Supplementary Note: Sequential substitutions in a minibinder against a MarR family transcriptional regulator

The binder covers a surface of the target built from an acidic N-terminal helix, a loop with a basic and an aromatic residue, a small greasy patch, and a helix rich in arginine. The target is a MarR family winged helix-turn-helix transcriptional regulator from Alphaproteobacteria; proteins of this family typically bind DNA as dimers. The structures are computed, and every effect on binding given here likewise comes from a structure prediction model, not from a laboratory test.

Target sequence: MATDDAERLLKCIGTLLEVFLVNEDRFPTAGGKARYNPIDFATLRYVQTYPGCRGADIARHLKVAATTQQSVLDRLIRRGLVVRGDHPDGGGAKAHHLTEEGQAMRDAIHAQDIANMNAMLAIIGPDDRQTVLNAIDKIADVLGKESSETG

Starting minibinder, 87 residues: MSEEEKEEVREAVAYRLEKGGSPMEIFGRFLMLAARAGDEELVEYLRELALELIREKEGIEDEEEIKELEQEINDFVAYVVSRFGRR

Predicted complex (target, then binder):
């Protein structure tokens, strides 16, 4: 692989990351400012996808210690984004659900991400769009499998 | 780390923070590179720097708020290291 191509790609990726920074001022916060924190938002996404999930499920998915995931959940509960309840099947483990505010917070980040992706795709145009998406899909599939397997 | 290396990292982070955006996104990029390199000293420096610069940016002086921020940063660092660190 040519060094010039790698440096070119690095510059392009760096530029895109600076352009697509999350804007915390647009978060739908009811009583205070919410700081964007990737582990908090990954947790909200998991709970959104798997309502009623247990903290252990989230910790396993995110590959963090149970104590770390408990700290994240406690913070999200204090901020009114997640509620904790008894699991319907019994047992001692607690079930987690998003509050209405938690869903709104999740949607705000998603909306920013989608807007940024649409802006990028609009520059490319329809004829090149599938070529770009296919290339990115290939890279993401390979690297995603490697990350999961080395975890 | 030398004091010169620390100052270079601080300046790079501060420059990006002034341009706006999420502090955790900005620190996340530096943390990812440090974690993939196995540079535990840089990871620790970035953790400390995040606490310092976010406190300054947000004007946090209350001891309980500082403890909460520190825990939030620690959870974030643990997540980045778990995803990108050498194991």
């Amino acid at each position: 692989m040519a060094t010039d191509d790698a440096e070119r790609l690095l510059k392009c990726i760096g530029t895109l990351l600076e352009v697509f920074l999350v804007n915390e001022d647009r978060f739908p916060t009811a009583g205070g400012k919410a700081r964007y924190n990737p582990i908090d938002f990954a947790t909200l996404r998991y709970v959104q996808t798997y309502p009623g999930c247990r903290g252990a499920d989230i910790a396993r998915h995110l590959k963090v210690a149970a104590t770390t995931q408990q700290s994240v959940l406690d913070r999200l509960i204090r901020r009114g984004l997640v509620v904790r309840g008894d699991h319907p099947d019994g047992g001692g483990a607690k079930a987690h659900h998003l509050t209405e505010e938690g869903q709104a917070m999740r949607d705000a980040i998603h909306a920013q991400d989608i807007a940024n992706m649409n802006a990028m795709l609009a520059i490319i145009g329809p004829d090149d769009r599938q070529t770009v998406l296919n290339a990115i899909d290939k890279i993401a599939d390979v690297l995603g499998k490697e990350s999961s397997e080395t975890g | 780390m030398s004091e010169e290396e620390k100052e270079e990292v601080r300046e790079a982070v501060a420059y990006r923070l002034e341009k706006g955006g999420s502090p955790m996104e900005i620190f996340g990029r530096f943390l990812m590179l440090a974690a993939r390199a196995g540079d535990e000293e840089l990871v620790e420096y970035l953790r400390e720097l995040a606490l310092e610069l976010i406190r300054e940016k947000e004007g946090i002086e209350d001891e309980e708020e500082i403890k909460e921020l520190e825990q939030e940063i620690n959870d974030f660092v643990a997540y980045v290291v778990s995803r990108f660190g050498r194991r």

In the starting model, helix 1 of the binder places R16 against the target's E18. The loop residue S22 and helix 2 (M24, E25, R29) cover the target's L17, L21, V22, E24, Y36 and N37. On helix 3, E58 pairs with the target's R35. Helix 4 supplies E72 and D75 to the target's arginines, Q71 to S71, F76 and Y79 to the greasy patch around P38, and S82 to K63. Each mutant below is built on the working design, the best predicted so far.

1. E58L/I60V/F76W — call: worse, by prediction. The working design stays as it is. The binder's E58 forms a salt bridge with the target's R35, whereas L58 only grazes it. In the neighboring loop, I60 touches R35 lightly and V60 has no steady contact. On helix 4, W76 still packs on the target's P38, as F76 does. A likely reason is that leucine has no charge to offer R35.

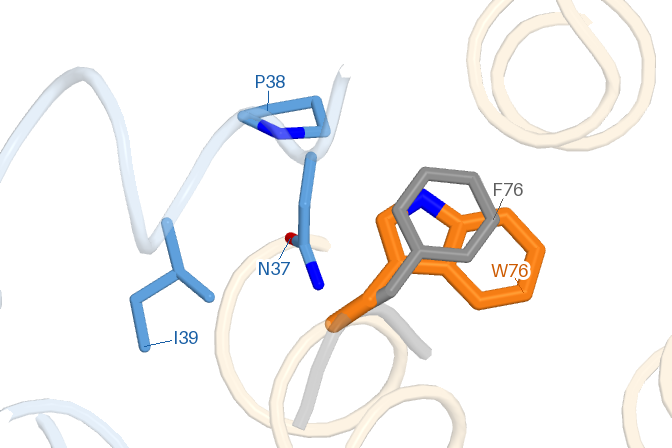
Close-up of F76W by the target's N37, P38 and I39, with the old side chain gray, the new one orange and the target's residues blue. The close-ups each come from a single predicted structure, whose polar contacts are dashed; a bond that most other predictions lack is treated as absent in the text.

2. The K19R/I26L/L69I/E72R variant is predicted to show much weaker binding than the working design, which is retained. No reliable binding pose emerges, so the new contacts cannot be read. In the working design, E72 on helix 4 forms salt bridges with the target's R35 and R79, packs on R75 and makes a backbone hydrogen bond to N37, although the target's acidic D40 lies close. K19 and L69 make only slight contacts, with E18 and R35, and I26 makes none that is steady. Arginine at 72 probably suits this basic surface poorly, since like charges repel.

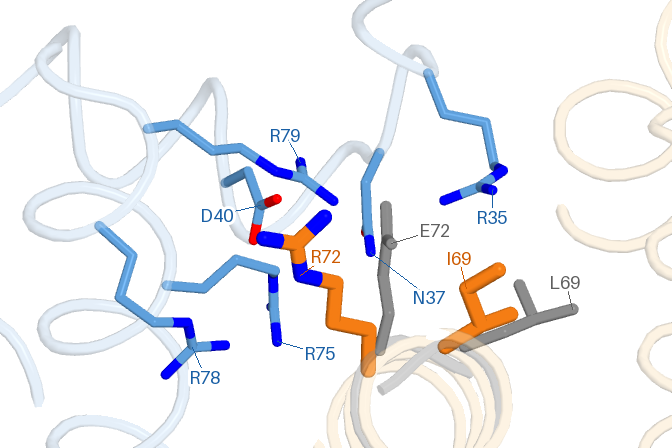
Close-up of E72R and L69I, the variant laid onto the earlier design's pose, with the target's R35, N37, D40, R75, R78 and R79.

3. The prediction for I26Y/L69Y/E72Y/R87L lists its effect on binding as strongly unfavorable, and the working design is unchanged. Again the model gives no trustworthy placement. Y72 replaces the acid that pairs with the target's R35 and R79; tyrosine is neutral and cannot form those salt bridges, which may contribute. L69 brushes R35 and I26 has no steady contact to lose. R87L removes a positive charge close to the target's K63, but any relief there does not rescue the mutant.

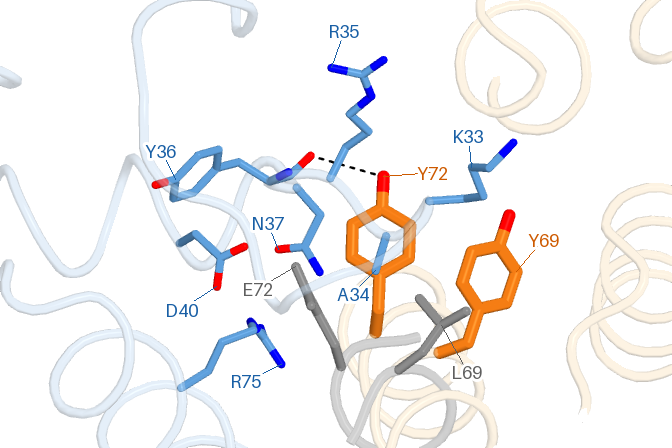
Close-up of E72Y and L69Y, with the target's K33, A34, R35, Y36, N37, D40 and R75.

4. Next to the working design, the M24Q/E58K/I60L variant is predicted to bind the target far worse, and it is not carried forward. Its pose is too uncertain to interpret. M24, at the start of helix 2, packs on the target's Y36 and N37. E58 holds the salt bridge with R35, which I60 touches lightly. The substitution at 58 reverses the charge, so lysine there would be expected to repel R35. The separate effect of the more polar Q24 is not resolved.

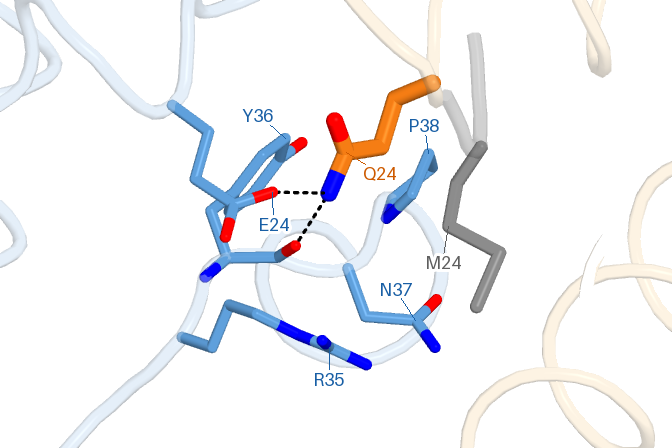
Close-up of M24Q, with the target's E24, R35, Y36, N37 and P38.

5. Predicted effect on affinity, R16Q/E58D/D75A/R87G: strongly detrimental. The working design stands. D58 keeps the salt bridge with the target's R35, so that contact does not account for the result. On helix 4, D75 packs on T68 and V72, hydrogen-bonds to S71 and pairs with R75; A75 keeps only light contacts with I39, T68 and V72. The binder's Q71 also loses its hydrogen bond to S71. Q16 no longer reaches E18, and G87 has no steady contact. Alanine's inability to pair with R75 is a plausible contributor.

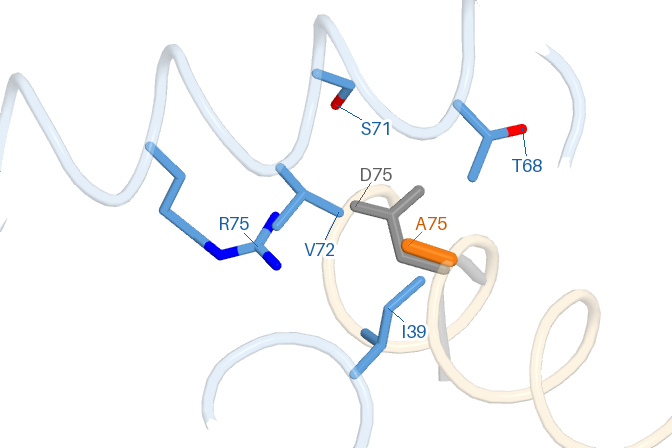
Close-up of D75A, with the target's I39, T68, S71, V72 and R75.

6. Note re R16Q/S22A/E25Q: predicted to improve affinity for the target. This mutant becomes the working design. Q16 gives up the salt bridge with the target's E18 and only grazes it, while the binder's K19 now packs on E18. S22 hydrogen-bonds to E24 and packs on E24 and Y36; A22 keeps that packing, adds V22 and gains a backbone-to-backbone hydrogen bond with V22. Q25 still packs on L21, V22 and Y36, and its side chain now hydrogen-bonds to the backbone of both F20 and V22. Elsewhere, K57 pairs with E24, and M24 trades Y36 for R35. Glutamine probably suits position 25 because it is polar without being charged, but the three substitutions are not separated.

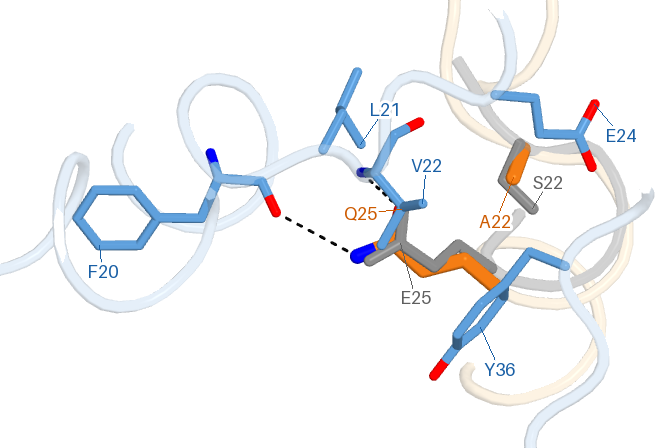
Close-up of E25Q and S22A, with the target's F20, L21, V22, E24 and Y36.

7. G20N/I54L/E58K — predicted call: worse. The working design is kept. K58 loses the salt bridge with the target's R35 and only skims E24, while the neighboring K57 loses its own salt bridge with E24. N20 and L54 drop the faint contacts that G20 makes with L21 and V22 and I54 with R35. M24 moves back from R35 to Y36. Placing a positive charge near R35 is the likeliest problem.

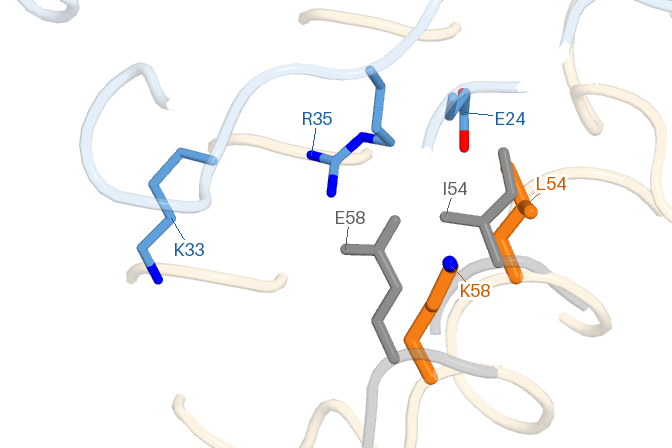
Close-up of E58K and I54L, with the target's E24, K33 and R35.

8. The K19R/I26V/E58Q/E72R variant is expected to show far weaker binding than the working design, which remains in place. The model finds no dependable pose. Two acids are replaced: E58, paired with the target's R35, and E72, paired with R35 and R79 and hydrogen-bonded to N37. K19 forms a salt bridge with E18, and I26 touches L21 lightly. Losing negative charge opposite the arginines is a reasonable explanation, though K19R and I26V are not tested apart from it.

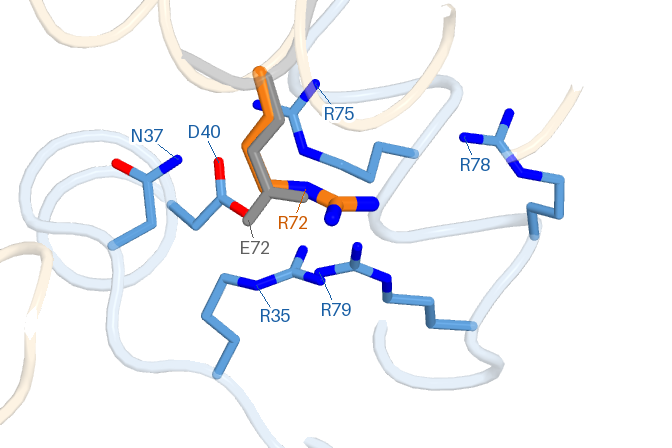
Close-up of E72R, the variant laid onto the earlier design's pose, with the target's R35, N37, D40, R75, R78 and R79.

9. The prediction for K19R/Q25I/S82Y lists its effect on binding as strongly unfavorable. The working design does not change. R19 preserves the salt bridge with the target's E18. I25 packs only on Y36, losing L21, V22 and the hydrogen bonds to the backbone of F20 and V22. Y82, near the end of helix 4, packs on K63 but loses the hydrogen bond that S82 makes to its backbone. A22 also loses its contacts with V22. An isoleucine side chain cannot hydrogen-bond, which probably hurts at position 25.

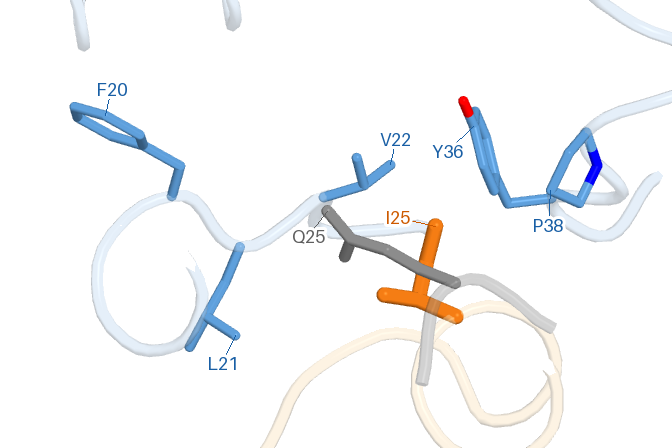
Close-up of Q25I, with the target's F20, L21, V22, Y36 and P38.

10. Next to the working design, the Y15Q/M24L/R36E/Y79K variant is predicted to bind the target far worse, so it is set aside. No pose is firm enough to describe. Y79 on helix 4 packs on the target's P38, I39, L62 and V64, and M24 on R35 and N37. Y15 and R36 make only slight contacts, with E18 and S147. A charged lysine is probably a poor match for the greasy patch under Y79, but the other substitutions may contribute.

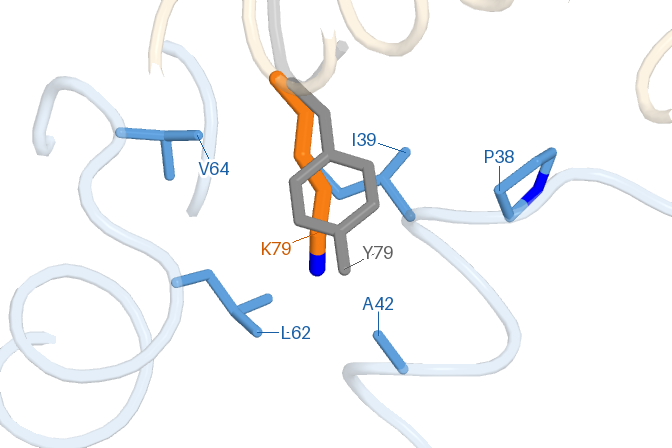
Close-up of Y79K, the variant laid onto the earlier design's pose, with the target's P38, I39, A42, L62 and V64.

11. Predicted effect on affinity, R10K/A22N/I54L/Q71E: detrimental. The working design persists. N22 hydrogen-bonds to the target's E24 but loses the packing on V22, E24 and Y36 and the backbone hydrogen bond with V22. E71, like Q71, makes only light contacts, now reaching R78 as well as S71 and R75. L54 loses a faint touch on R35, K57 loses its salt bridge with E24, and position 10 makes no steady contact either way. The more polar N22 may fit less well than alanine.

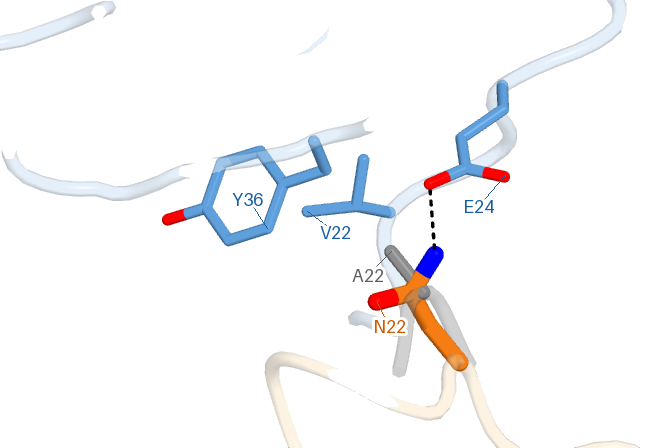
Close-up of A22N, with the target's V22, E24 and Y36.

12. Note re Q25H/I60V/F76K/Y79F: predicted to weaken affinity for the target severely. The working design is untouched. The binding pose is unresolved. Q25 hydrogen-bonds to the backbone of the target's F20 and V22, I60 brushes R35, F76 packs on P38, and Y79 covers P38, I39, L62 and V64. Y79F keeps an aromatic ring, whereas F76K puts a charge beside P38, which is a plausible source of trouble. The effect of Q25H cannot be isolated.

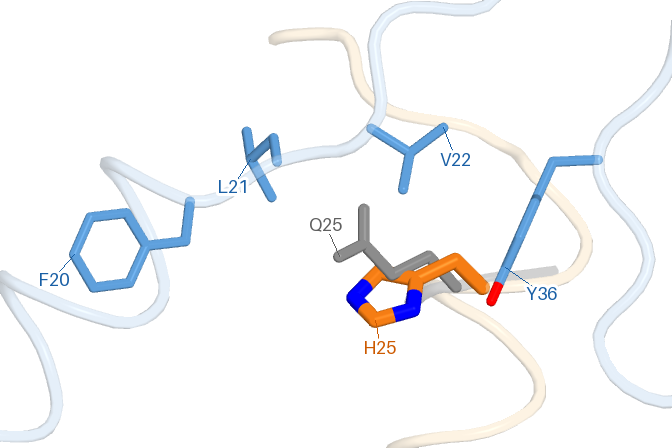
Close-up of Q25H, the variant laid onto the earlier design's pose, with the target's F20, L21, V22 and Y36.

13. M24Y/Q25I/E58S/N74E — predicted call: much worse. The working design holds, and in this mutant the whole pose shifts. Y24 packs on the target's Y36, N37 and P38 and hydrogen-bonds to N37, and the binder's E68 gains salt bridges with R78 and R79. Against this, I25 keeps only L21, S58 has no steady contact, K19 no longer packs on E18 and A22 leaves V22. E74, like N74, makes no steady contact. Neutral S58 cannot replace the salt bridge with R35, which may be part of the cost.

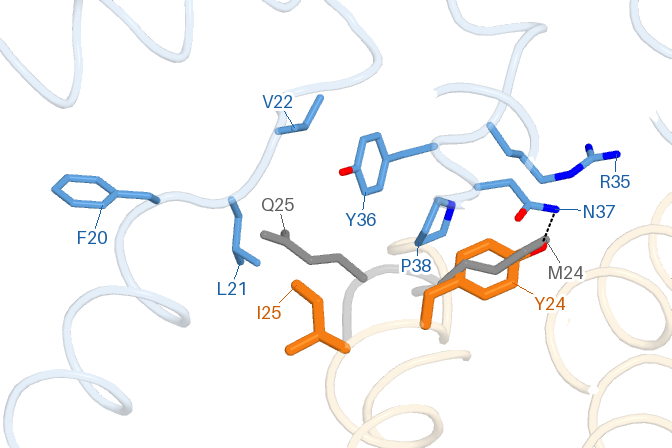
Close-up of M24Y and Q25I, with the target's F20, L21, V22, R35, Y36, N37 and P38.

14. The R29V/E72R/F76Y variant is predicted to show much weaker binding than the working design, which is not replaced. Its placement on the target is unreliable. R29 on helix 2 packs on the target's L17 and hydrogen-bonds to its backbone; F76 packs on P38; E72 pairs with R35 and R79. The positive charge of R72 among the target's arginines is again the likeliest fault, while R29V and F76Y remain unresolved.

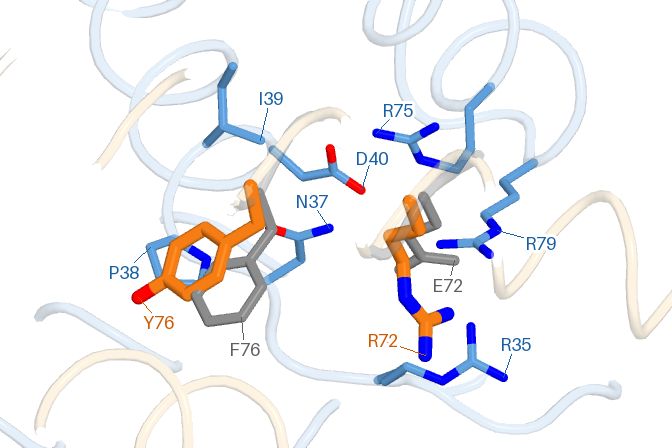
Close-up of E72R and F76Y, the variant laid onto the earlier design's pose, with the target's R35, N37, P38, I39, D40, R75 and R79.

15. The prediction for Y15R/M24L/R29N/F76L lists its effect on binding as favorable, and this mutant becomes the working design. R15 forms a salt bridge with the target's E18, which Y15 only grazes. L24 keeps M24's packing on R35 and N37, and L76 keeps F76's on P38. N29 still packs on L17 but loses the hydrogen bond to its backbone. Q16 now packs on E18, I26 on L21, and E68 pairs with R79, while A22 loses its contacts with V22. The opposite charges of R15 and E18 offer a likely reason, though no variant isolates it.

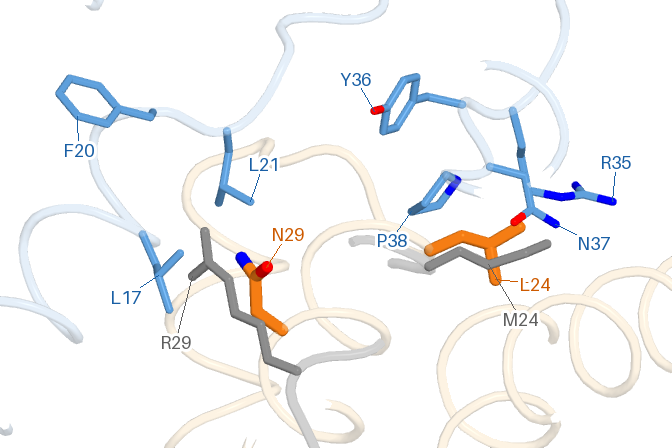
Close-up of M24L and R29N, with the target's L17, F20, L21, R35, Y36, N37 and P38.

16. Next to the working design, the L24F/I26V/N29R variant is predicted to bind the target worse, and it is dropped. F24 still packs on the target's R35 and N37. R29 regains the hydrogen bond to the backbone of L17, with no overall benefit. V26 loses I26's packing on L21, and R15 loses its salt bridge with E18. Valine is smaller than isoleucine and may simply fill less space beside L21.

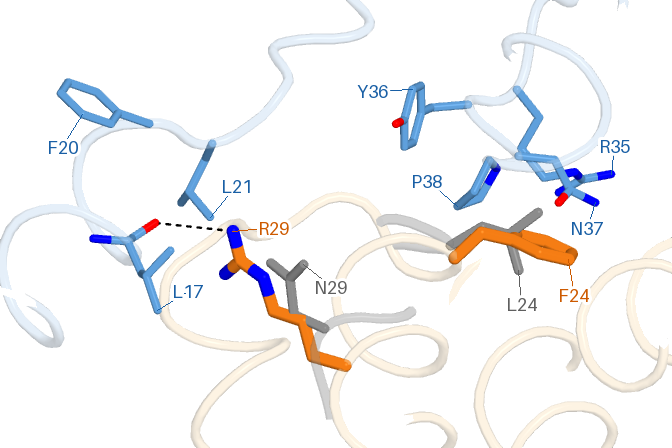
Close-up of L24F and N29R, with the target's L17, F20, L21, R35, Y36, N37 and P38.

17. Predicted effect on affinity, Q25G/Q71I/D75E/S82K: strongly detrimental. The working design continues. G25 leaves only light contacts with the target's L21, Y36 and P38. I71 loses the hydrogen bond to S71. E75 keeps its bonds to S71 and R75 but no longer packs on V72, and it sits close to the like-charged D40. K82 packs on K63 without the hydrogen bond to its backbone. Glycine has no side chain with which to replace Q25's contacts, a probable part of the loss.

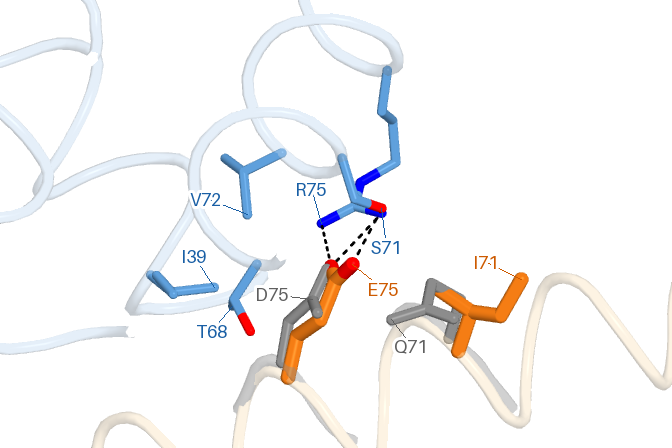
Close-up of D75E and Q71I, with the target's I39, T68, S71, V72 and R75.

18. Note re A22L/P23T/I54T/I60K: predicted to weaken affinity for the target. The working design is not updated. L22 packs on the target's V22, E24 and Y36, more than A22 does. T23 touches E24 as lightly as P23, and T54 and K60 touch R35 as lightly as their predecessors. However, R15 loses its salt bridge with E18, Q16 its packing there, and Q25 its hydrogen bond to the backbone of V22. The bulkier L22 may disturb these neighbors, but the contacts do not prove it.

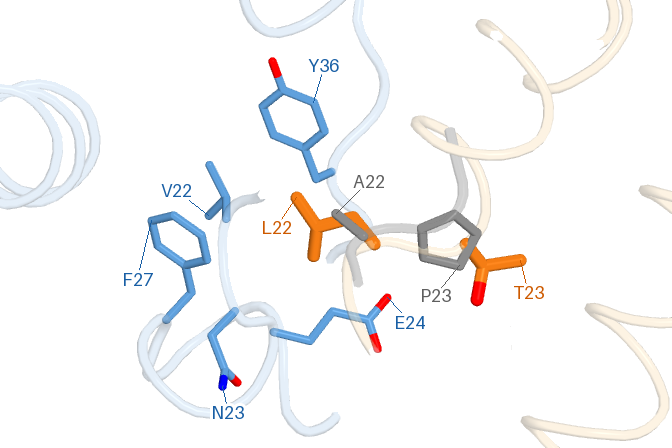
Close-up of A22L and P23T, with the target's V22, N23, E24, F27 and Y36.

The best design overall is therefore the mutant of paragraph 15, which combines R16Q, S22A and E25Q with Y15R, M24L, R29N and F76L. It is predicted to bind far better than the starting design, with a confidently modelled interface.

Final design: MSEEEKEEVREAVARQLEKGGAPLQIFGNFLMLAARAGDEELVEYLRELALELIREKEGIEDEEEIKELEQEINDLVAYVVSRFGRR

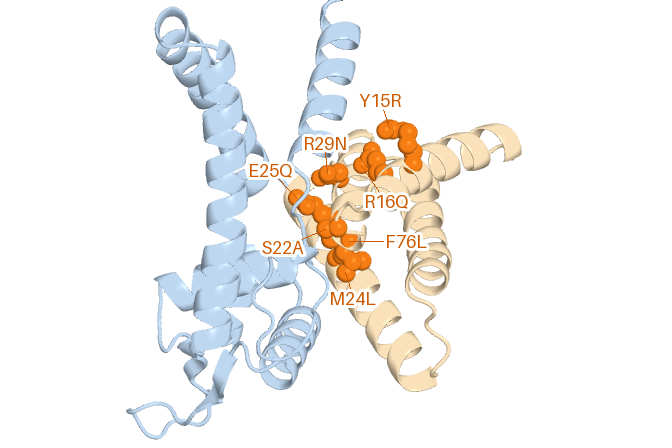
The whole final complex, target pale blue and binder pale orange, with side chains that differ from the start as orange spheres.

What this target wants from a binder, as far as the predictions go, is charge matched to each region. Its arginines (R35, R75, R79) favor acids at binder positions 58, 72 and 75. Every replacement there accompanies a predicted loss, always alongside other changes; E58D and D75E even keep their salt bridges, so charge alone may not suffice. Arginine at 72 is the change most consistently worth avoiding. The target's E18 favors a basic partner from helix 1, supplied by R15 and K19 in the final model.

Between these charged regions, the predictions favor a medium-sized hydrophobic residue at 24 (methionine or leucine), phenylalanine or leucine at 76 and tyrosine at 79; lysine at 76 or 79 looks risky. Position 25 favors glutamine, which both packs and hydrogen-bonds to the target's backbone, over isoleucine, histidine or glycine. Position 22 favors small alanine over asparagine or leucine, I26 is best left alone, and Q71 and S82 are best kept for their hydrogen bonds. Because substitutions were always made together, these remain preferences to test, not settled rules.